# Antibody substitutions against a HEPN domain-containing protein

The target is a HEPN domain-containing protein from Geoalkalibacter: MNAAAHEWLAKAREDLLAVEKLADDDDLTSIAAFHAQQCAEKSLKAVLEAHGQKVPRTHDLVRLNELVQGCVAVECDEDVLGELSTVYLEARYPSDLGLLPHGRPLPSDIARYRQAVKAIYDKISCFLEKP

The starting antibody Fv, numbered sequentially along each chain: VH: QVQLQQSGPGLVKPSQTLSLTCTVAGGSISSDFYYWSWIRQPAGKGLEWIGRIYYSGSTNYNPSLKSRVTISVDTSKNQFSLRLSSVTAEDTAVYYCARDRLIYGRGLSYMNVWGKGTTVTVSS VL: AIRMTQSPSSLSASVGDRVTITCQASQDIRYAINWYQQKPGKAPKLLIYVMYILRTGVPSRFSGSGFGTDFTFTISSLQPEDIATYYCQQSFSGSLTFGQGTKLEIK

In silico complex, binder last:
């Protein structure tokens, strides 16, 4: 694993730790979800970097997951990846208006996101650390 | 994966009620994550959303059609249906059913599965 | 009801061209916009949802951007198979609406 790919994974691990520390705080679901999105994004980009692929400037996890399938079979529900990609928009475009009926992820959404991004991170970390 | 199978008559007489059914195959209609929508398209024209139903029976309708539209769900048959009353030639169109995926409960949505369409002609 | 106005209504371009279609909402819908492709005789197909997310299997030459009332759909390098009508659709309100469509043809 080259140094750039290792750097991507190191930062992804920090985001995963943030998700785990925030997972039980019902007031911080938007922040927890943002770090979940970042964990998945950086994990997927690490695969592209390790395989000499162009790393696109995108936060679209559905697209990134599709690009890595030729290298590693990362199984994740496309709907979870799409939801996390939407959470990135909330962080980038904060709004006074909010979204209805819930403008933010629910605590149950955070539980799903945490489980999914931990699985993504663990799979990719295991894959890239192979001799 | 999930497929939407449409059924219903292709010819309806003026003033009668158009009735179409969409069957969900390869998945359950009873899901917190989905609305079930009807959309129509007159020949050579754009798409017009008719309405949608949640499996509990909650509906949203296009205000321009609301007085003539009823959408219903039968969870035991894994089906949802469209009834459009008092039809005229202006209701001649291809009718689609679609699965409308929700994000953040019911705040955002997108139609990620479509039926093949049913051509309905309103004619004497 | 939120009106969605697409421009242009029709467009003719050469293979390899960058194609841009715009959609304007009658009120602020933030990023609650989706884009569909419809080929003749076929059902619409979701390409892009929630402003910028490409559905699995959609080529990377397609992209979406915008916020608020003004949105852009782009094909970076037009291919022959991209002949279709394209629709934007807002999901901000419970009364969903489509744009009127943009018919794309190859010169």
């Amino acid at each position: 694993m080259n140094a750039a790919a290792h750097e991507w994974l190191a930062k992804a691990r920090e985001d995963l730790l943030a998700v785990e520390k925030l997972a039980d705080d019902d007031d911080l679901t938007s922040i927890a979800a943002f770090h979940a999105q970042q964990c998945a994004e950086k994990s997927l980009k690490a695969v592209l970097e390790a395989h000499g692929q162009k790393v696109p400037r995108t936060h679209d996890l559905v697209r990134l997951n599709e690009l890595v399938q030729g290298c590693v079979a990362v199984e994740c529900d496309e709907d979870v990846l799409g939801e996390l990609s939407t959470v990135y928009l909330e962080a980038r475009y904060p709004s006074d208006l909010g979204l209805l009926p819930h403008g933010r992820p629910l605590p149950s959404d955070i539980a799903r996101y945490r489980q999914a991004v931990k699985a993504i991170y663990d799979k990719i970390s295991c894959f890239l650390e192979k001799p | 994966q999930v497929q939407l199978q449409q059924s219903g008559p292709g010819l309806v007489k003026p003033s009668q009620t158009l009735s179409l059914t969409c069957t969900v195959a390869g998945g359950s209609i009873s899901s917190d994550f989905y609305y079930w929508s009807w959309i129509r398209q007159p020949a050579g024209k754009g798409l017009e959303w008719i309405g949608r139903i949640y499996y509990s029976g909650s509906t949203n309708y296009n205000p321009s059609l609301k007085s003539r539209v009823t959408i219903s769900v039968d969870t035991s048959k894994n089906q949802f249906s469209l009834r459009l009353s008092s039809v005229t030639a202006e209701d001649t169109a291809v009718y689609y059913c679609a699965r409308d995926r929700l994000i953040y409960g019911r705040g955002l949505s997108y139609m990620n599965v479509w039926g093949k369409g049913t051509t309905v002609t309103v004619s004497s | 009801a939120i009106r969605m106005t697409q421009s242009p209504s029709s467009l003719s371009a050469s293979v390899g061209d960058r194609v841009t279609i715009t959609c304007q909402a009658s009120q602020d819908i933030r990023y609650a916009i989706n884009w569909y492709q419809q080929k003749p005789g076929k059902a619409p197909k979701l390409l892009i949802y929630v402003m910028y997310i490409l559905r699995t299997g959609v080529p990377s030459r397609f992209s979406g951007s915008g916020f608020g009332t003004d949105f852009t759909f782009t094909i970076s390098s037009l291919q022959p198979e991209d002949i279709a009508t394209y629709y934007c659709q807002q999901s901000f309100s419970g009364s969903l609406t489509f744009g009127q469509g943009t018919k794309l043809e190859i010169k």

All structures and binding effects here are computed predictions, not laboratory measurements.

## Light-chain contacts and heavy-chain Arg101

What would you expect from heavy-chain Arg101→His + light-chain Arg30→Lys + light-chain Val50→Tyr? Expect much weaker binding, with no reliable pose predicted. Originally, Arg101 forms salt bridges with target Asp79 and Glu83, Arg30 pairs with target Glu90, and Val50 rests on target Thr86. Weakened charge pairing or tyrosine's bulk could be responsible, but the effects cannot be separated.

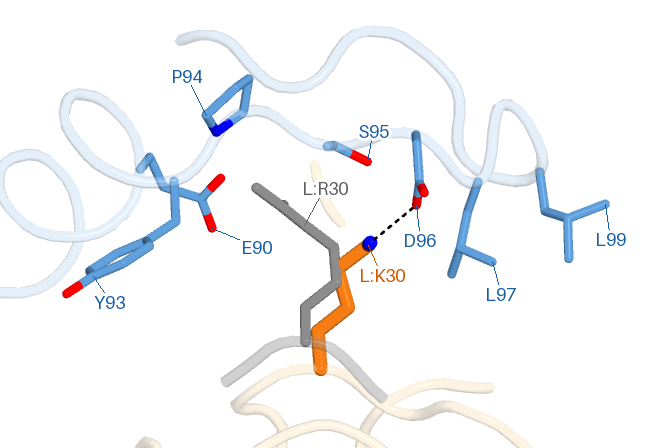
Light-chain Arg30→Lys near target Glu90, Tyr93 and Ser95, with the old side chain gray, the new one orange and target residues blue. Here and below, any dashes link polar atoms that lie close in one sampled model; some don't hold up in repeat predictions, and the text doesn't count them.

Should light-chain Tyr31→Gln be considered a downgrade from the best design so far? Yes, a large predicted downgrade. The CDR-L1 tyrosine lies against target Leu89 and Glu90 and hydrogen-bonds to the latter. With glutamine the complex has no dependable pose, suggesting that hydrogen-bonding ability cannot replace the ring.

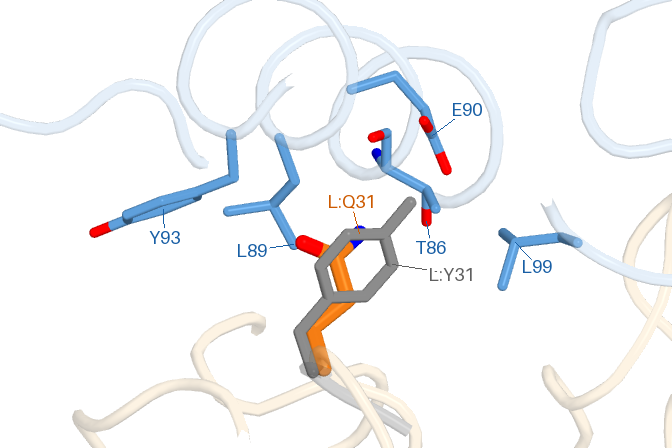
Light-chain Tyr31→Gln laid onto the earlier design's pose, near target Leu89, Glu90 and Tyr93.

What does light-chain Tyr49→Phe do to the strength of the complex? Nothing notable is predicted, so tyrosine stays. Either ring at this framework position covers target Gly82, so the hydroxyl appears dispensable. Light-chain Arg55 gains a salt bridge with target Glu78, without evident benefit.

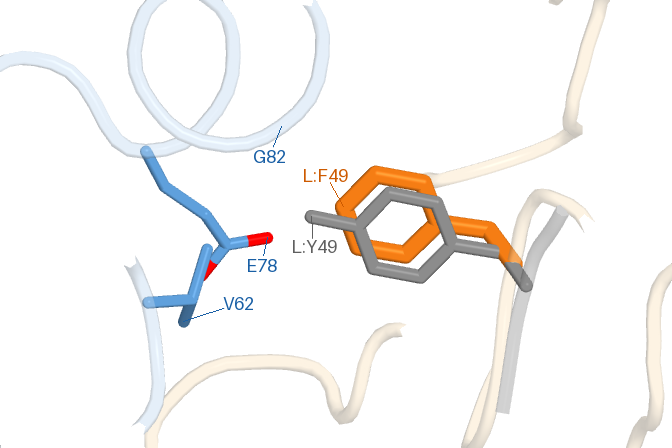
Light-chain Tyr49→Phe with target Val62, Glu78 and Gly82.

Is light-chain Tyr31→Ser predicted to improve on the best design so far? No, it is a step backward. Serine only grazes target Leu89 and loses Glu90, although light-chain Ile53 gains contact with target Thr86. The missing ring probably matters again, but the contacts do not explain why serine fares less badly than glutamine.

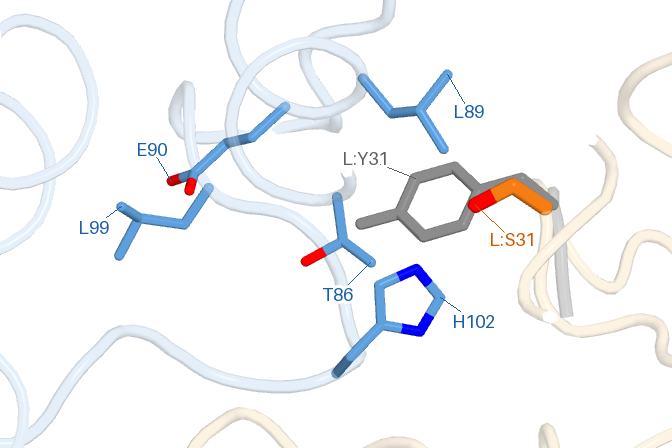
Light-chain Tyr31→Ser with target Thr86, Leu89 and Glu90.

## CDR-H3 and CDR-L2

Does heavy-chain Tyr110→Ala help, hurt or make no difference? It hurts predicted binding. This CDR-H3 tyrosine merely brushes target Asp79, and alanine makes no lasting contact. Heavy-chain Tyr104 loses target Thr86, while heavy-chain Arg106 and light-chain Arg30 pick up target Leu99. These shifts suggest that Tyr110 helps position the loop.

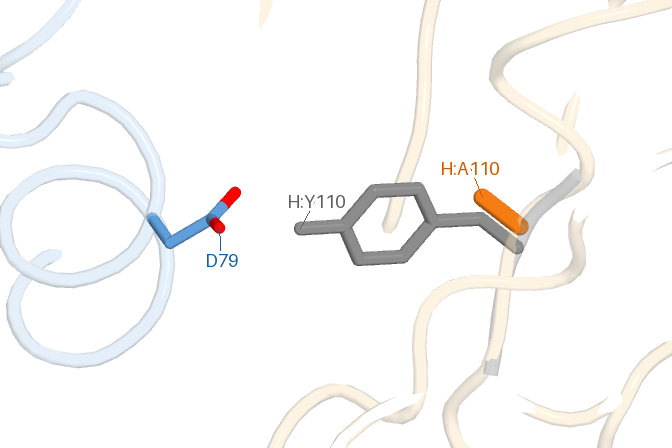
Heavy-chain Tyr110→Ala beside target Asp79.

What is the expected binding outcome of light-chain Met51→Leu? Probably unchanged binding, and methionine is kept. In CDR-L2, methionine nestles against target Leu89, which the shorter, branched leucine scarcely reaches. Close packing from this position seems to contribute little.

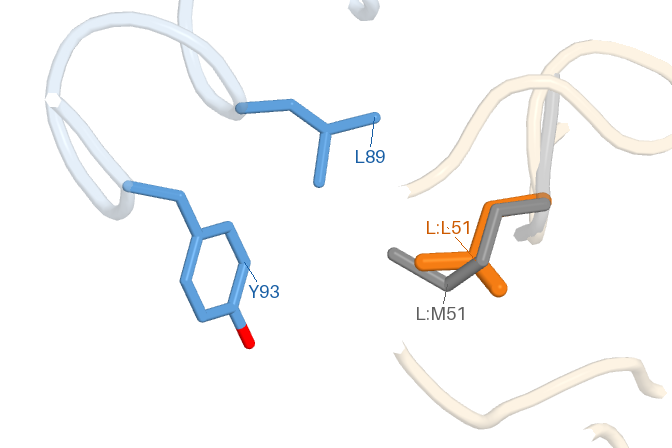
Light-chain Met51→Leu with target Leu89 and Tyr93.

What would you expect from heavy-chain Tyr104→Phe + light-chain Val50→Glu + light-chain Ile53→Thr? Expect much weaker binding, with no convincing pose predicted. Beforehand, Tyr104 touches target Thr86 and Val87, Val50 touches Thr86, and Ile53 covers target Asp60, Val62, Gly82 and Ser85. Adding negative charge near an acidic surface or shrinking the isoleucine could be costly, but neither is tested alone.

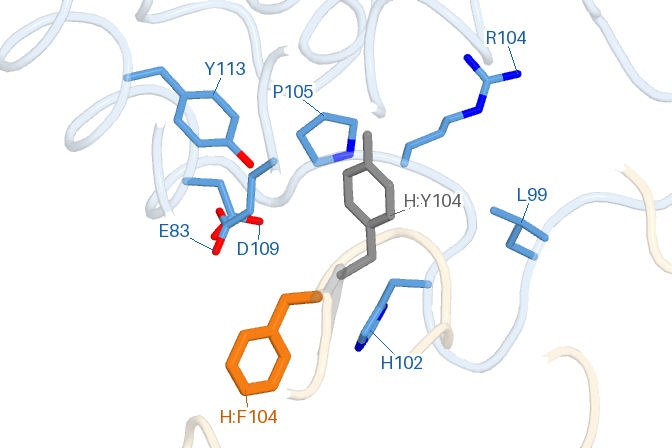
Heavy-chain Tyr104→Phe laid onto the earlier design's pose, near target Glu83, Pro105 and Asp109.

## CDR-H3 and CDR-L1

Should heavy-chain Leu108→Ile be considered a downgrade? No, it is predicted to be essentially a lateral move, and leucine remains. Leucine touches target Leu99, whereas isoleucine has no persistent partner. That hydrophobic contact is apparently expendable.

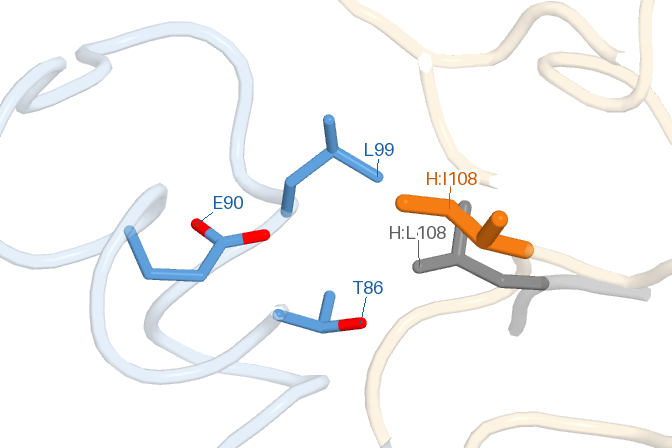
Heavy-chain Leu108→Ile with target Thr86, Glu90 and Leu99.

What does heavy-chain Tyr104→Glu + Arg106→Ile + Gly107→Lys do to the strength of the complex? It greatly weakens it in the prediction, leaving the pose uncertain. Of the original three, only Tyr104 steadily touches the target, at Thr86 and Val87. Glutamate may be repelled by nearby target acids, and losing glycine may constrain the loop, but no single cause is isolated.

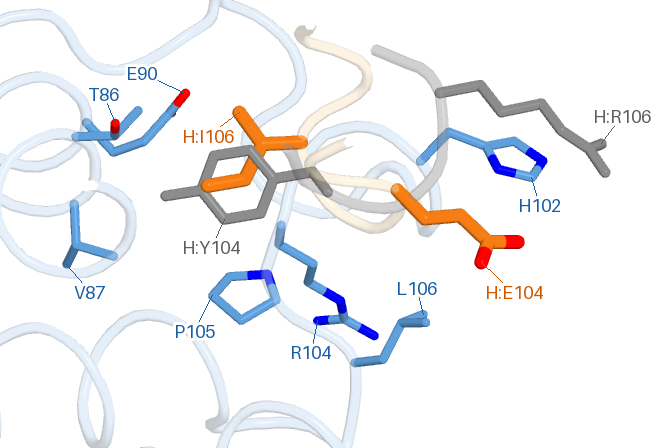
Heavy-chain Tyr104→Glu + Arg106→Ile with target Thr86, Val87, Glu90 and Pro105.

Is heavy-chain Tyr104→Arg predicted to improve on the best design so far? Yes, by a wide margin, and it is carried forward. Where tyrosine lay on target Thr86 and Val87, arginine reaches target Leu106, hydrogen-bonds to Ser108 and forms a salt bridge with Asp109, despite the like charge of target Arg112 nearby.

Heavy-chain Gly105 also gains a backbone hydrogen bond with target Arg104, and heavy-chain Arg106 gains hydrogen bonds to target Thr86. The benefit probably combines charge pairing with a better-seated loop.

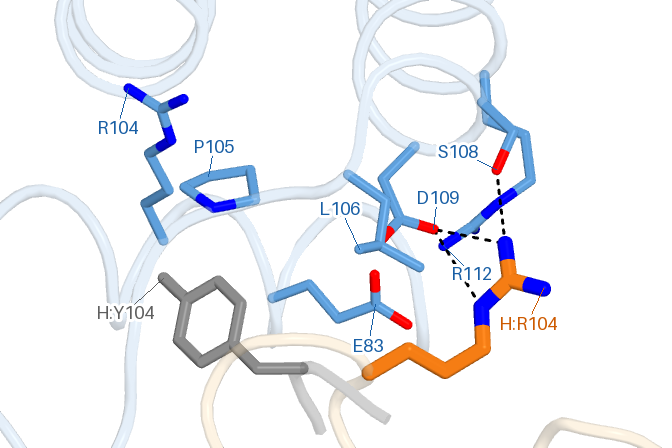
Heavy-chain Tyr104→Arg with target Leu106, Ser108, Asp109 and Arg112.

Does heavy-chain Leu108→Ser help, hurt or make no difference? It hurts predicted binding severely. Leucine now rests on target Thr86, while serine holds no contact, and heavy-chain Arg104, Gly105 and Arg106 each lose a hydrogen bond to the target. Since isoleucine was tolerated earlier without a contact, loop shape may matter more than direct packing.

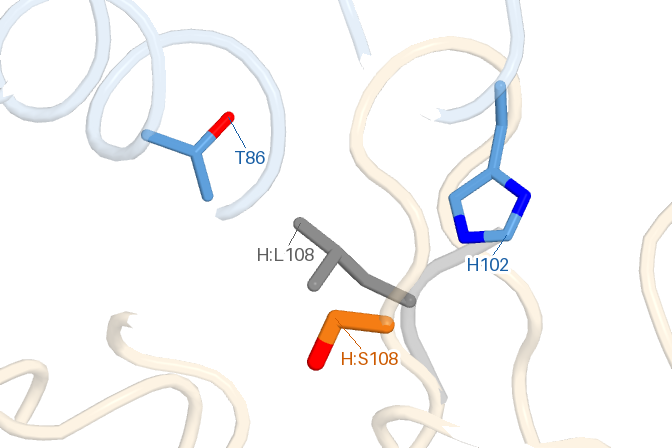
Heavy-chain Leu108→Ser with target Thr86 and His102.

What is the expected binding outcome of light-chain Tyr31→Arg? Probably diminished binding. Tyrosine here contacts target Leu89, Tyr93 and Glu90, but arginine touches Leu99 instead. Light-chain Arg30 loses its bonds to target Glu90 and Tyr93, and light-chain Met51 loses Leu89. Despite the nearby acid, this site seems to prefer a ring to a positive charge.

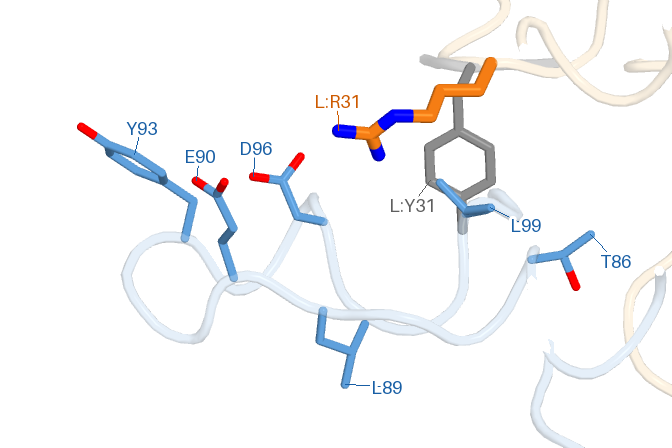
Light-chain Tyr31→Arg with target Leu89, Glu90, Tyr93 and Leu99.

What would you expect from heavy-chain Ile103→Thr? Expect much weaker binding. Isoleucine leans on target Glu83, and the smaller, polar threonine loses that contact. The same three CDR-H3 hydrogen bonds vanish as with serine at 108, suggesting that the isoleucine braces the loop.

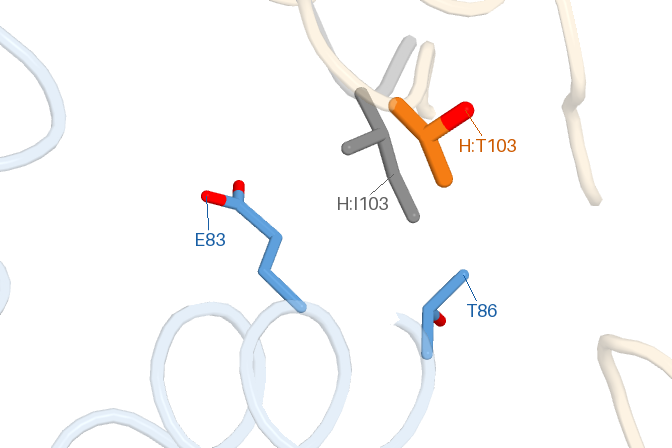
Heavy-chain Ile103→Thr with target Glu83 and Thr86.

Should heavy-chain Arg106→Glu be considered a downgrade? Yes, a predicted downgrade. Arginine hydrogen-bonds to target Thr86 and lies against target Arg104 and Pro105, whereas glutamate only skims His102. Heavy-chain Arg104 also loses its bonds to target Ser108 and Asp109. Reversing the charge probably unsettles the loop on this acid-rich surface.

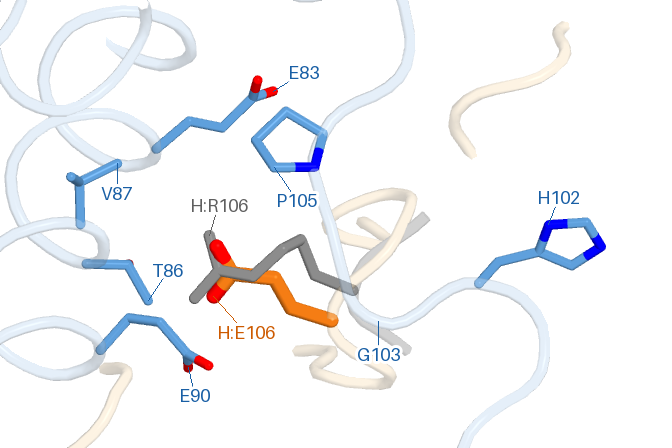
Heavy-chain Arg106→Glu with target Thr86, Glu90, His102 and Pro105.

## Loops facing the target's acidic residues

What does light-chain Leu54→His do to the strength of the complex? It is predicted to strengthen it, and histidine joins the best design so far. This CDR-L2 leucine hydrogen-bonds to target Asp60 only through its backbone. Histidine keeps that bond and adds one from its side chain, which plausibly explains the gain.

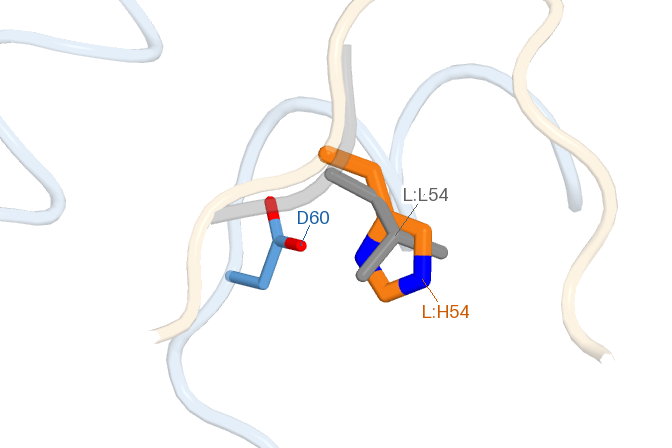
Light-chain Leu54→His beside target Asp60.

Is heavy-chain Arg101→Met + heavy-chain Leu108→Gly + light-chain Tyr31→Gln predicted to be an improvement? No, it is a large step backward, with no trustworthy pose. It removes the charge pairing with target Asp79 and Glu83, the leucine on Thr86, and the ring on Leu89 and Tyr93. Tyr31→Gln was very damaging alone earlier, so the other substitutions' shares are unknown.

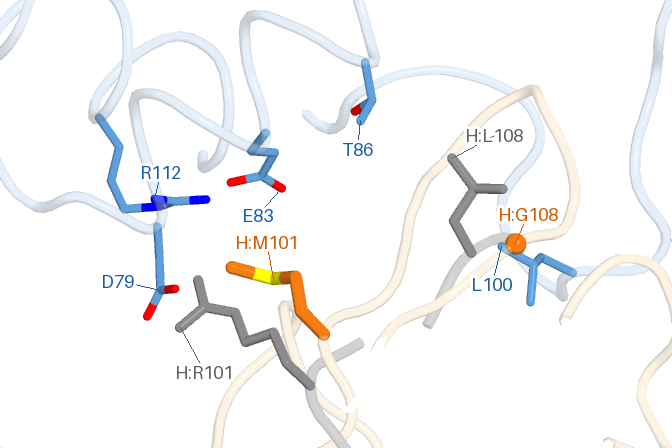
Heavy-chain Arg101→Met + Leu108→Gly with target Asp79, Glu83 and Thr86.

Does heavy-chain Asp100→Asn + heavy-chain Leu108→Pro + light-chain Thr56→Val help, hurt or make no difference? It helps predicted binding, and all three are kept. Position 100 has no steady target contact before or after, and proline gives up target Thr86. Valine trades threonine's side-chain hydrogen bond to target Glu78 for packing, retaining the backbone bond and contact with Glu66.

Heavy-chain Arg104 leaves target Leu106 and gains a salt bridge with Glu90, while heavy-chain Phe33 loses target Arg112. Removing a negative charge or stiffening CDR-H3 may help, but no one substitution can be credited.

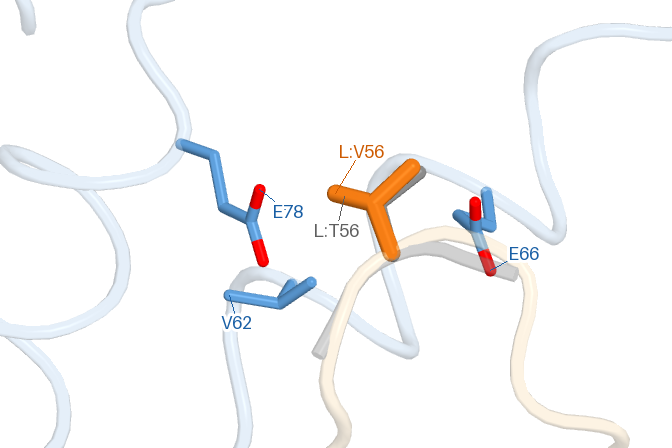
Light-chain Thr56→Val with target Val62, Glu66 and Glu78.

## The whole interface

The best design overall carries heavy-chain Asp100→Asn + Tyr104→Arg + Leu108→Pro and light-chain Leu54→His + Thr56→Val. It has a confidently modelled interface and is predicted to bind far better than the start.

Its sequence: VH: QVQLQQSGPGLVKPSQTLSLTCTVAGGSISSDFYYWSWIRQPAGKGLEWIGRIYYSGSTNYNPSLKSRVTISVDTSKNQFSLRLSSVTAEDTAVYYCARNRLIRGRGPSYMNVWGKGTTVTVSS VL: AIRMTQSPSSLSASVGDRVTITCQASQDIRYAINWYQQKPGKAPKLLIYVMYIHRVGVPSRFSGSGFGTDFTFTISSLQPEDIATYYCQQSFSGSLTFGQGTKLEIK

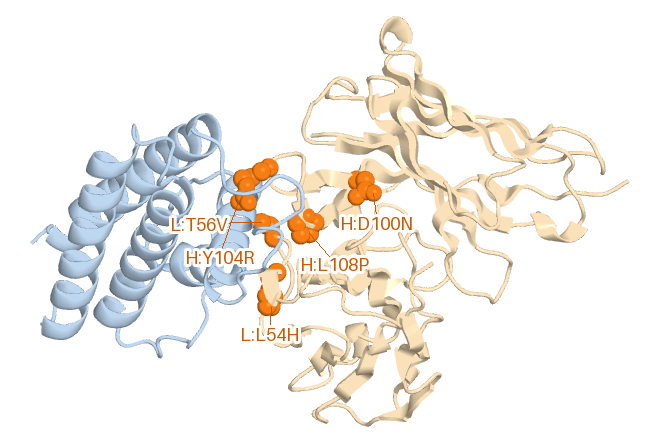
The final complex, with the target pale blue, the binder pale orange and side chains that differ from the start as orange spheres.

In heavy-chain CDR-H3, the predictions favor arginines facing target acids. In the final design, Arg101 pairs with target Asp79 and Glu83, Arg104 with Glu90, and Arg106 with Asp109, though Arg101 is never varied alone. Hydrophobic Ile103, bulky Tyr110, and leucine, isoleucine or proline at 108 appear to support the loop.

In the light chain, they favor aromatic Tyr31 against target Leu89 and Tyr93, and a hydrogen-bonding histidine at 54 beside target Asp60. Light-chain Tyr52 and Ile53 make broad contacts around target Ser85, although their individual contributions are untested. Light-chain positions 49 and 51 tolerate conservative substitutions.

The predictions argue against removing the light-chain Tyr31 ring, making heavy-chain 106 acidic, trimming heavy-chain Tyr110 to alanine, or placing small polar side chains at heavy-chain 103 or 108.